# Reading a Proline-Rich Loop: A Minibinder Tutorial

A tyrosine followed directly by two prolines gives this site its character: an aromatic ring in a stiff loop, with target helices alongside. The target is a transcriptional regulator from unclassified Mesorhizobium, and the sequence shown may be only one domain of it. The binder is a 91-residue minibinder. All structures and binding outcomes here are computed; none has been measured.

Target sequence: MNFTSQIKPGVQNFMSDPDGKSGLELAVEAIGQAKKLAEMLDITPQAVSQWKQIPHDRVIAVERLTGIHRGRLRPDLYPPELPSVDLVRASA

Starting binder sequence: SEDERRIRATLRDAKKVIEDHKKKGVSKSKIRAALRAIKKELNRVKDKNELLRFQLAQVKRVLKEKDPSILITLLAEIVEDIEAILDALSQ

Here is the predicted structure of the unmutated complex.
Amino acid sequence: MNFTSQIKPGVQNFMSDPDGKSGLELAVEAIGQAKKLAEMLDITPQAVSQWKQIPHDRVIAVERLTGIHRGRLRPDLYPPELPSVDLVRASA
Amino acid sequence: SEDERRIRATLRDAKKVIEDHKKKGVSKSKIRAALRAIKKELNRVKDKNELLRFQLAQVKRVLKEKDPSILITLLAEIVEDIEAILDALSQ
């Protein structure tokens, strides 16, 4: 569980991570409970509890559920904050 | 427009790679080739739309990934996002 806890801000060079929280921690906080996030994703709470980070194939679903940008959810896979997914949807 | 038609044709080719991967897997080289084809078309229009310019940046980052499961997942997301952008522009 070492890096799902608070890591000192500024030690890791994560842009757009002001509190040192992982994307997973932000997503759980946005929903309120890991169990509820699991229910909304149609997976078991045990699966979510075992995650060290949001799996690459779940990132978009979590973005849609929480409104947290994919670049904050997995900064290793996506560029720094893109134009909002909401702007793309509103344009459509 | 001609640019939109070229991009959509390239996305159709990428969708075939994605479909083939679901059925029996495809080589990492084929996944990367689809990404490079998208990169080429986005370079042609990078100054015409900010959202497409961000997708170009994402394609460039994804081409550095070594894991085929990450490559194919992100390719599929890029295809869907570009289609959504094009659909919005063509209204």

The tyrosine is target Tyr78. In the starting model, binder helices 3 and 4 cover it: Gln58 and Leu74 pack against it, and Glu77 hydrogen-bonds to it. Elsewhere, binder Phe54 meets target Pro83, Ile70 and Thr73 meet target His56, and Asp81 forms a salt bridge with target Arg70. Each trial below alters the parent sequence, meaning the best design so far.

## Trial 1: F54E

What happens when the phenylalanine at binder position 54, on helix 3, becomes glutamate?

Prediction: the substitution is predicted to diminish binding greatly, so the parent sequence stays. Phe54 packs on target Pro83; for Glu54 the model offers no pose to trust. A likely reason is that a charged side chain is a poor partner for nonpolar proline.

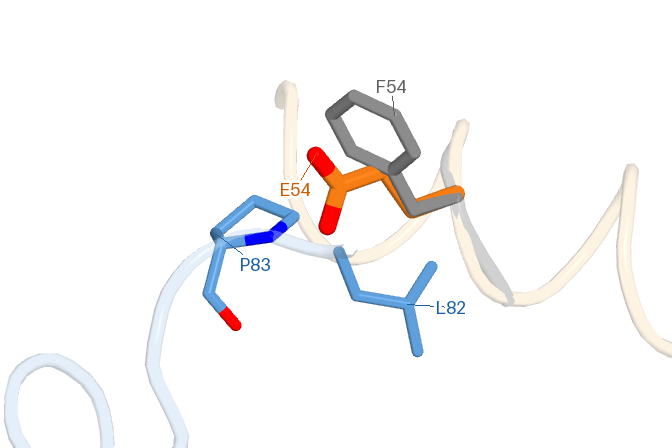
F54E laid onto the earlier pose, with the old side chain in gray, the new one in orange and target Leu82 and Pro83 in blue. Here and below, any dashes link polar atoms that lie close in one sampled model; the description keeps to bonds found in a majority of the models.

## Trial 2: F54A, E77R, A84S

How does the design respond to F54A on helix 3 together with E77R and A84S on helix 4?

Prediction: the modelled interface deteriorates sharply, and the parent sequence is kept. Before the change, Phe54 packs on target Pro83, Glu77 packs on target Ile60 and hydrogen-bonds to target Tyr78, and Ala84 has no steady contact. The variant's pose is too uncertain to read. E77R reverses a charge, which may hurt, but the trial cannot separate the three substitutions.

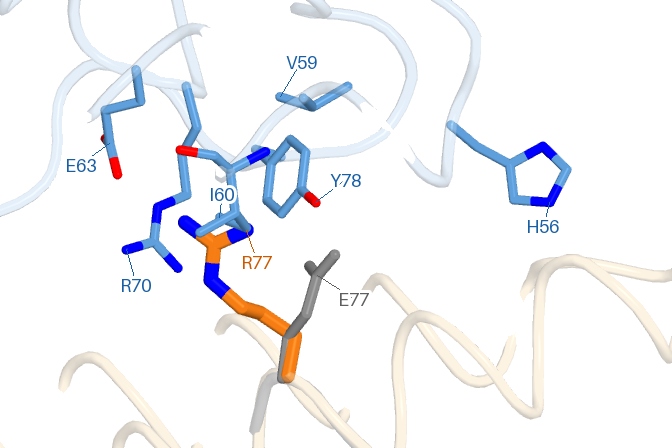
E77R laid onto the earlier pose, near target His56, Val59, Ile60, Glu63, Arg70 and Tyr78.

## Trial 3: L74M

Can methionine stand in for leucine at binder position 74, on helix 4?

Prediction: L74M underperforms in silico, and the parent sequence carries on. Leu74 packs on target Leu77 and Tyr78, while the methionine variant gives no dependable pose. Since both side chains are nonpolar, the inference is that shape matters here as well as greasiness.

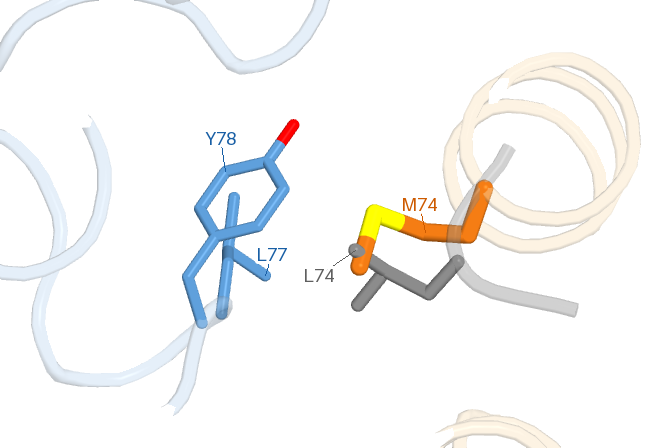
L74M beside target Leu77 and Tyr78.

## Trial 4: Q58V, T73A, A88V

What do Q58V on helix 3 and T73A and A88V on helix 4 do as a group?

Prediction: binding is predicted to diminish by a large margin, so none of them is carried forward. In the parent sequence, the Gln58 side chain hydrogen-bonds to the backbone of target Leu77 and packs on target Tyr78 and Pro79. Thr73 packs on target His56 and Asp57, and Ala88 only grazes target Ala92. The new contacts cannot be read with confidence. Valine cannot make glutamine's side-chain hydrogen bond, a plausible but unisolated cause.

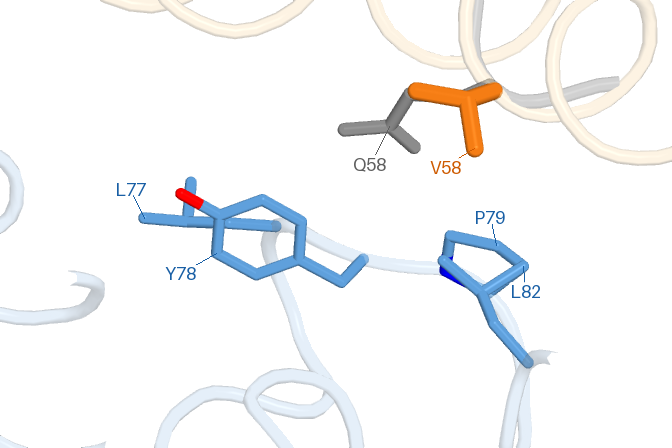
Q58V laid onto the earlier pose, near target Leu77, Tyr78, Pro79 and Leu82.

## Trial 5: F54I

What if binder position 54 keeps a nonpolar side chain but swaps phenylalanine for isoleucine?

Prediction: F54I outperforms the parent sequence in silico and becomes the new parent. Phe54 packs on target Pro83; Ile54 packs on target Glu81 and Leu82 as the whole pose shifts. Binder Gln58 now also reaches target Leu82, the Arg61 side chain hydrogen-bonds to the backbone of target Asp76, and Glu77 packs on target Tyr78. Binder Leu51 loses target Val88. The smaller nonpolar side chain may let the helices settle better.

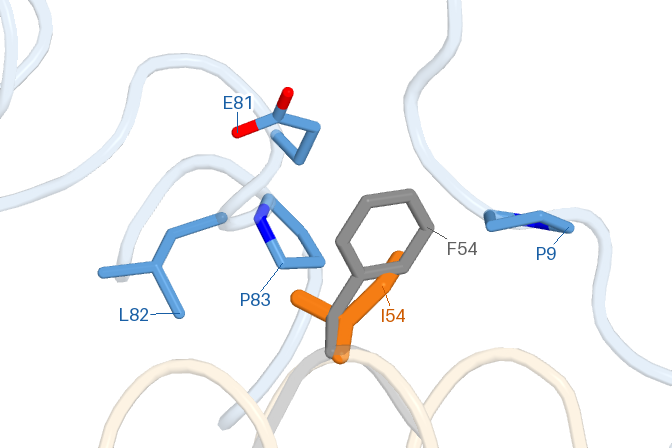
F54I in the new pose with the old binder laid over it, near target Pro9, Glu81, Leu82 and Pro83.

## Trial 6: T73H, A88M

How do T73H and A88M, both on helix 4, fare together?

Prediction: the modelled interface deteriorates, and the parent sequence is unchanged. Thr73 packs on target His56; His73 packs there and on target Asp57, and its side chain hydrogen-bonds to the backbone of His56. Met88 merely brushes target Leu87, where Ala88 has no steady contact. Meanwhile, binder Arg61 loses its hydrogen bond to the backbone of target Asp76, and Ser69 loses its hydrogen bonds to target His56. Those losses may outweigh the gains, though neither substitution is tested alone.

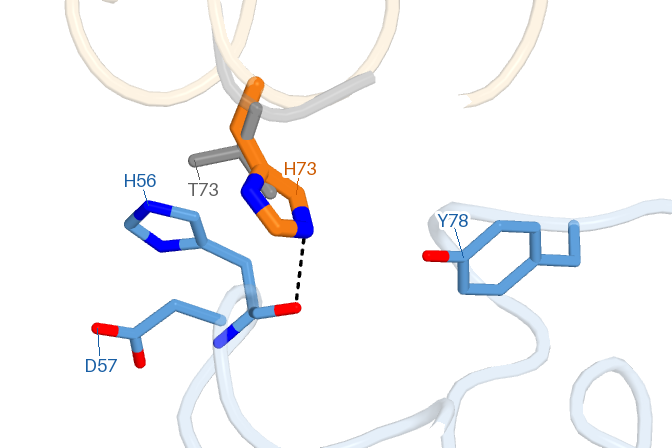
T73H near target His56, Asp57 and Tyr78.

## Trial 7: Q58L

Does leucine suit binder position 58, on helix 3, in place of glutamine?

Prediction: Q58L is predicted to diminish binding greatly, leaving the parent sequence in place. The Gln58 side chain hydrogen-bonds to the backbone of target Leu77 and packs on target Leu82. No reliable pose emerges for Leu58. Leucine is similar in size but cannot hydrogen-bond through its side chain, which suggests that the polar group matters.

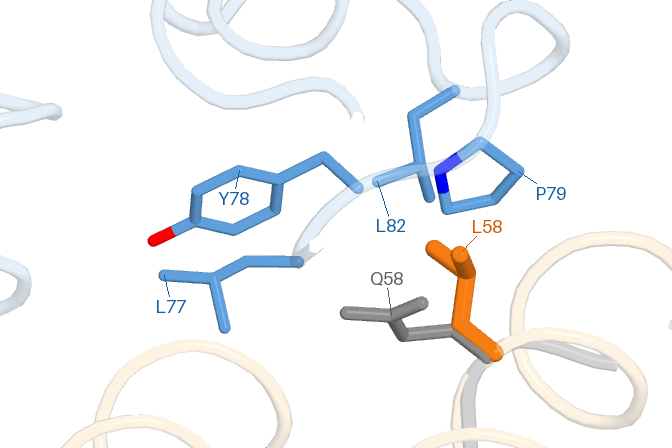
Q58L laid onto the earlier pose, near target Leu77, Tyr78, Pro79 and Leu82.

## Trial 8: R61F

Would an aromatic ring serve at binder position 61, on helix 3, where the parent sequence has arginine?

Prediction: R61F underperforms in silico by a wide margin and is dropped. The Arg61 side chain hydrogen-bonds to the backbone of target Asp76 and Leu77 and packs on target Pro79. Phe61 packs on all of these residues and Tyr78 but makes no hydrogen bond. Other contacts fade too: binder Ile54 with target Glu81, Ser69's hydrogen bond with His56, and Glu77's packing on Tyr78. Extra packing apparently does not repay the lost polar contacts.

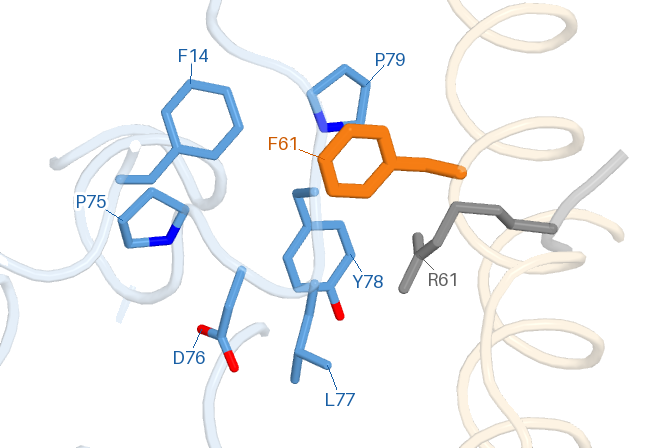
R61F near target Phe14, Pro75, Asp76, Leu77, Tyr78 and Pro79.

## Trial 9: Q55Y, I70H, A84F

What follows from Q55Y on helix 3 combined with I70H and A84F on helix 4?

Prediction: the modelled interface deteriorates heavily, so the parent sequence remains. There, Gln55 lightly touches target Leu82, Ile70 packs on target His56, and Ala84 packs on target Val88 and Arg89. The variant's placement is unreliable. All three side chains change character, and two grow much larger, so crowding is possible; which one does the harm stays unknown.

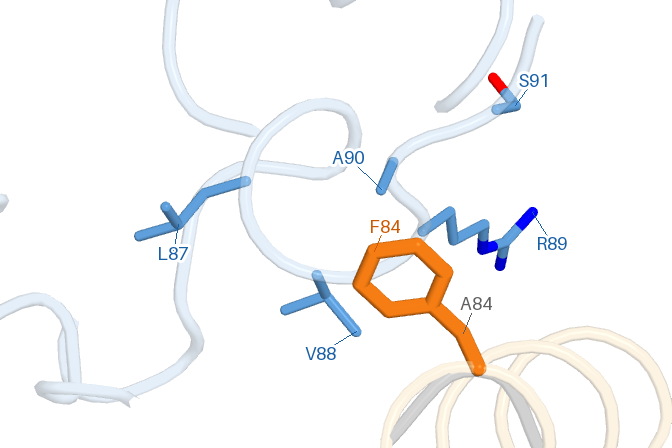
A84F laid onto the earlier pose, near target Leu87, Val88, Arg89, Ala90 and Ser91.

## Trial 10: Q58Y, I70V

How does the design take Q58Y on helix 3 with I70V on helix 4?

Prediction: the pair is predicted to boost binding, and both substitutions enter the parent sequence. The Tyr58 side chain keeps glutamine's hydrogen bond to the backbone of target Leu77 and its packing on Leu82, while adding target Tyr78 and Pro79. Val70 still packs on target His56, although binder Ser69 loses a side-chain hydrogen bond to that histidine. Tyrosine's mix of ring and hydroxyl may suit this loop, but the credit cannot be divided.

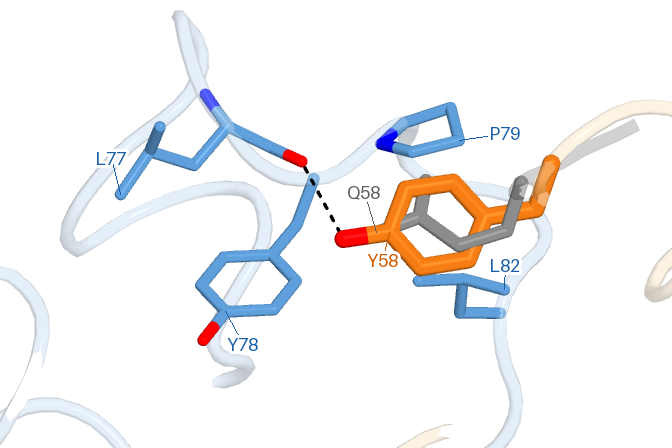
Q58Y near target Leu77, Tyr78, Pro79 and Leu82.

## Trial 11: G25T, Q55L, K60E

What do G25T, in a binder loop, and Q55L and K60E, on helix 3, do together?

Prediction: the trio outperforms the parent sequence in silico and replaces it. The contacts explain little. Positions 25 and 60 have no steady target contact before or after, and position 55 goes from grazing target Leu82 and Pro83 to grazing Leu82 alone. Binder Leu51 gains packing on target Pro83. No single substitution can claim the improvement.

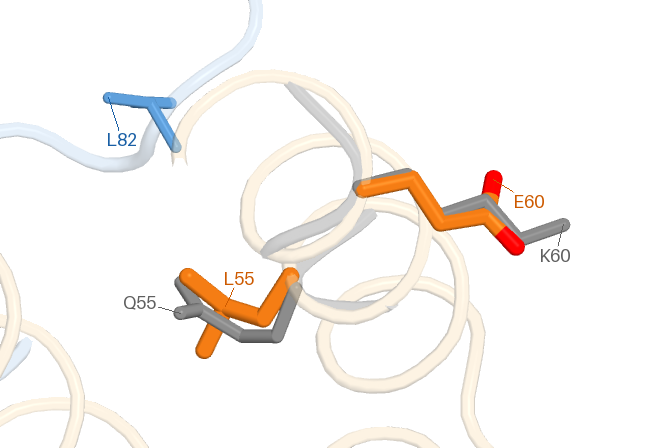
Q55L and K60E in the new pose with the old binder laid over it, near target Leu82.

## Trial 12: E50K

Does reversing the charge at binder position 50, on helix 3, matter?

Prediction: binding is predicted to stay about level, and the parent sequence is retained. Glu50 packs on target Thr4, whereas Lys50 has no steady contact. The inference is that this edge contact contributes little.

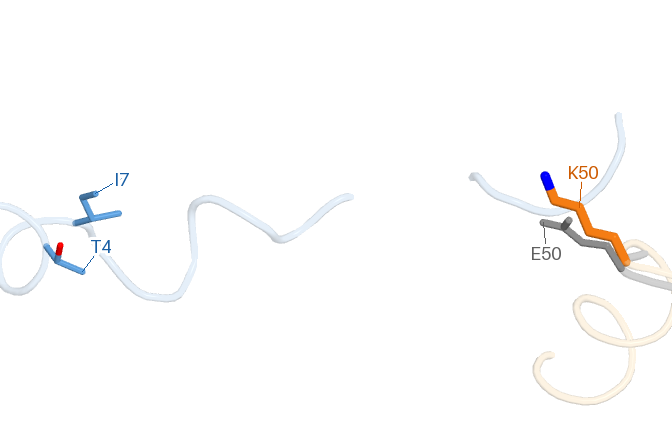
E50K near target Thr4 and Ile7.

## Trial 13: L51H, L74K, A88K

What happens when L51H on helix 3 joins L74K and A88K on helix 4?

Prediction: the group is predicted to diminish binding greatly, and the parent sequence holds. Leu51 packs on target Phe3 and Pro83, Leu74 on target Tyr78, and Ala88 on target Phe3. The replacements yield no trustworthy pose. Putting polar or charged groups against these nonpolar and aromatic neighbors is a likely problem, though the blame cannot be assigned to one position.

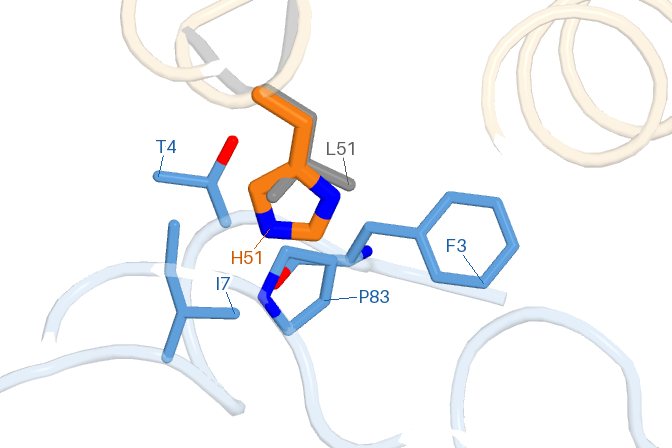
L51H laid onto the earlier pose, near target Phe3, Thr4, Ile7 and Pro83.

## Trial 14: L74Y

Could a tyrosine at binder position 74, on helix 4, pair with the target's own tyrosine?

Prediction: L74Y underperforms in silico by a large margin and goes no further. Leu74 packs on target Tyr78, but the model cannot settle on a pose for Tyr74. The larger ring probably does not fit the space that leucine fills.

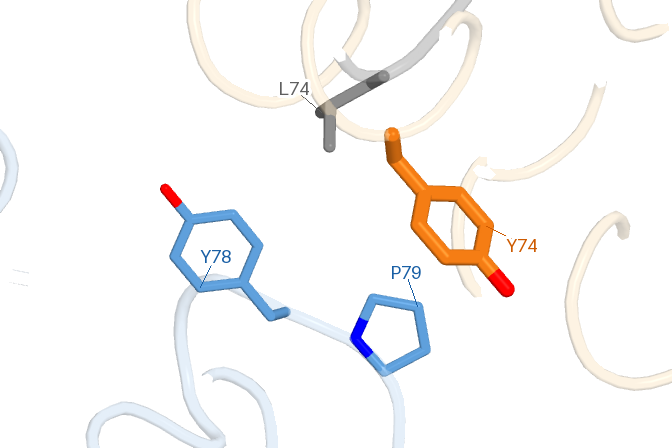
L74Y near target Tyr78 and Pro79.

## Trial 15: S69K

What does a long, charged side chain do at binder position 69, on helix 4?

Prediction: S69K leaves the modelled interface about as good as before, and the parent sequence is kept. The backbone of residue 69 hydrogen-bonds to target His56 with either serine or lysine. Because the contact comes from the backbone, the side chain may matter little.

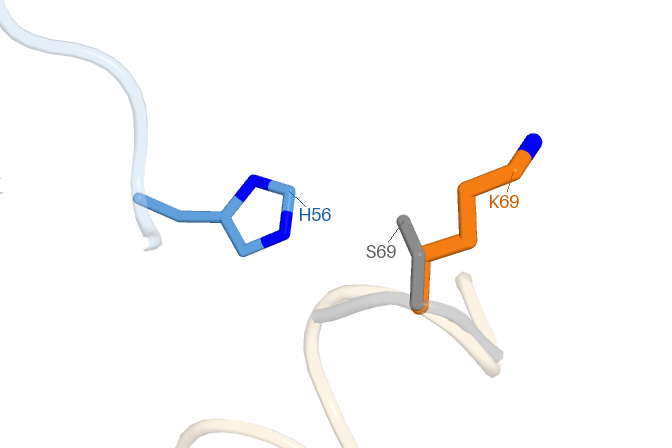
S69K beside target His56.

## Trial 16: L51I, V70L, E77V

How do L51I on helix 3 and V70L and E77V on helix 4 perform in combination?

Prediction: the modelled interface deteriorates markedly, so the parent sequence stands. Ile51 keeps target Pro83 but loses Phe3, while Leu70 keeps His56 and adds Leu77. Glu77 packs on target Ile60 and Tyr78, hydrogen-bonds to Tyr78, and bonds through its backbone to Arg89; Val77 keeps only Ile60. The pose shifts. Binder Ser69 trades its backbone hydrogen bond to His56 for a side-chain one, Thr73 gains a hydrogen bond there, and Asp81 loses its salt bridge with Arg89. Losing the polar group at 77 is a plausible cause, not an isolated one.

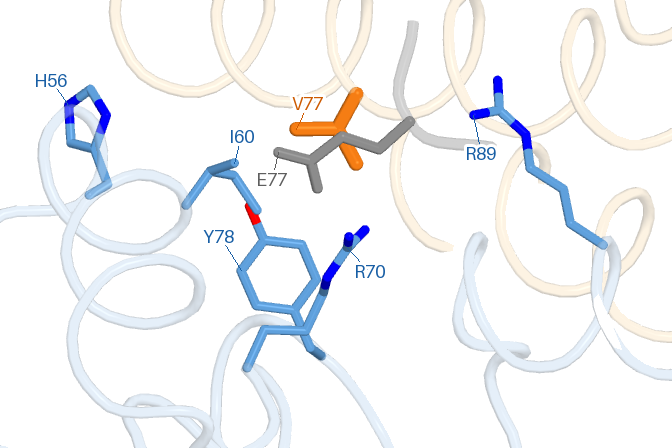
E77V near target His56, Ile60, Arg70, Tyr78 and Arg89.

## Trial 17: V70H, A88V

What is the effect of V70H with A88V, both on helix 4?

Prediction: the pair underperforms in silico, and neither is adopted. His70 still packs on target His56 and adds Leu77. Val88 packs on target Val88 instead of Phe3. Around target Arg89, binder Glu80 and Asp81 lose their salt bridges and Glu77 its backbone hydrogen bond, while Asp87 gains a salt bridge; Asp81 also packs on target Val85. The net loss of charge pairing may explain the drop.

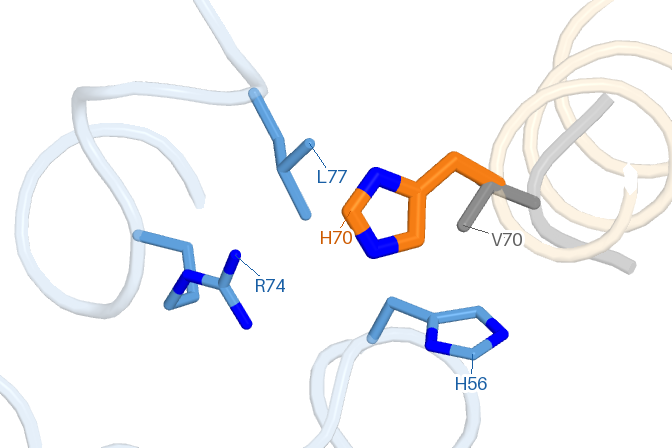
V70H near target His56, Arg74 and Leu77.

## Trial 18: E77L

What does E77L, tested alone on helix 4, reveal about this position?

Prediction: E77L is predicted to diminish binding greatly, and the parent sequence survives intact. Glu77 packs on target Ile60 and Tyr78, hydrogen-bonds to Tyr78, and reaches Arg89 through its backbone. Leu77 leaves the pose unresolved. Leucine can pack but lacks the carboxylate, so glutamate's polar group appears important.

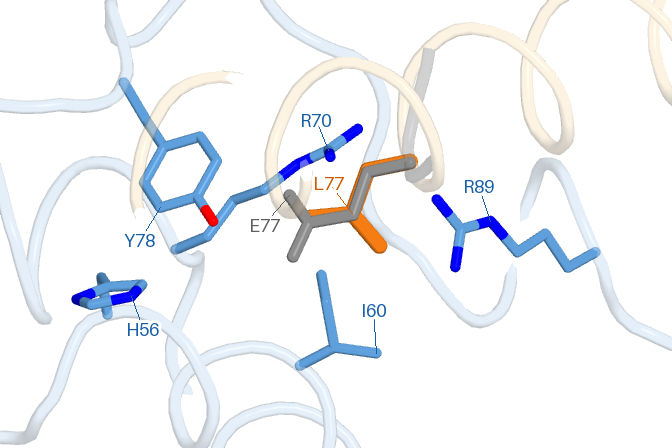
E77L laid onto the earlier pose, near target His56, Ile60, Arg70, Tyr78 and Arg89.

## Trial 19: L55A, R61M, A84E

How does the design handle L55A and R61M on helix 3 alongside A84E on helix 4?

Prediction: the modelled interface deteriorates severely, and the parent sequence is not replaced. In it, Leu55 grazes target Leu82, the Arg61 side chain hydrogen-bonds to the backbone of target Pro75 and Asp76, and Ala84 packs on target Val88 and Arg89. The variant has no clear pose. Methionine cannot supply arginine's hydrogen bonds, a reasonable suspect among three changes.

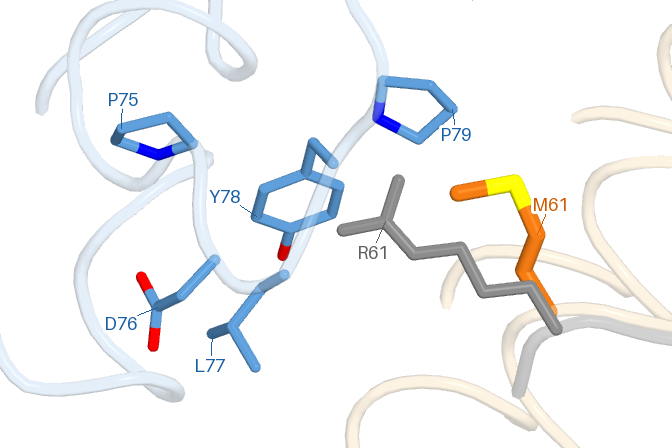
R61M laid onto the earlier pose, near target Pro75, Asp76, Leu77, Tyr78 and Pro79.

## What this target wants from a binder

The best design overall is the one set in Trial 11, carrying F54I, Q58Y, I70V, G25T, Q55L and K60E. It is predicted to bind far better than the starting design.

Final binder sequence: SEDERRIRATLRDAKKVIEDHKKKTVSKSKIRAALRAIKKELNRVKDKNELLRILLAYVERVLKEKDPSVLITLLAEIVEDIEAILDALSQ

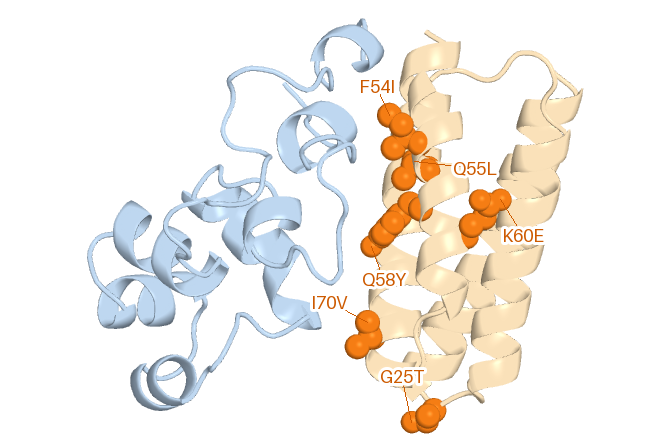
The whole final complex, with the target in pale blue, the binder in pale orange and the side chains that differ from the start as orange spheres.

The predictions favor a binder that treats the target's proline-rich loop as both greasy and polar. At binder position 54, a mid-sized nonpolar side chain does best: isoleucine beats phenylalanine, and glutamate fails. Position 74 favors leucine over methionine or tyrosine. Position 58 needs a side chain that can hydrogen-bond to the backbone of target Leu77; tyrosine does this while packing, whereas leucine does not.

Arginine at 61 and glutamate at 77 also look important, since a nonpolar replacement alone at either is predicted to cost a great deal. Binder Glu80 and Asp81 pair with target Arg89, and Asp81 also with Arg70; this charge match is sensible to keep, though neither position is tested directly.

Other lessons are softer. Leucine at 51, valine at 70, threonine at 73 and small alanines at 84 and 88 belong to the best model, but their replacements are tried only in groups. Positions 50 and 69 tolerate lysine with little predicted change. What to avoid, above all, is trading a polar contact for grease alone, or assuming that more packing means better predicted binding.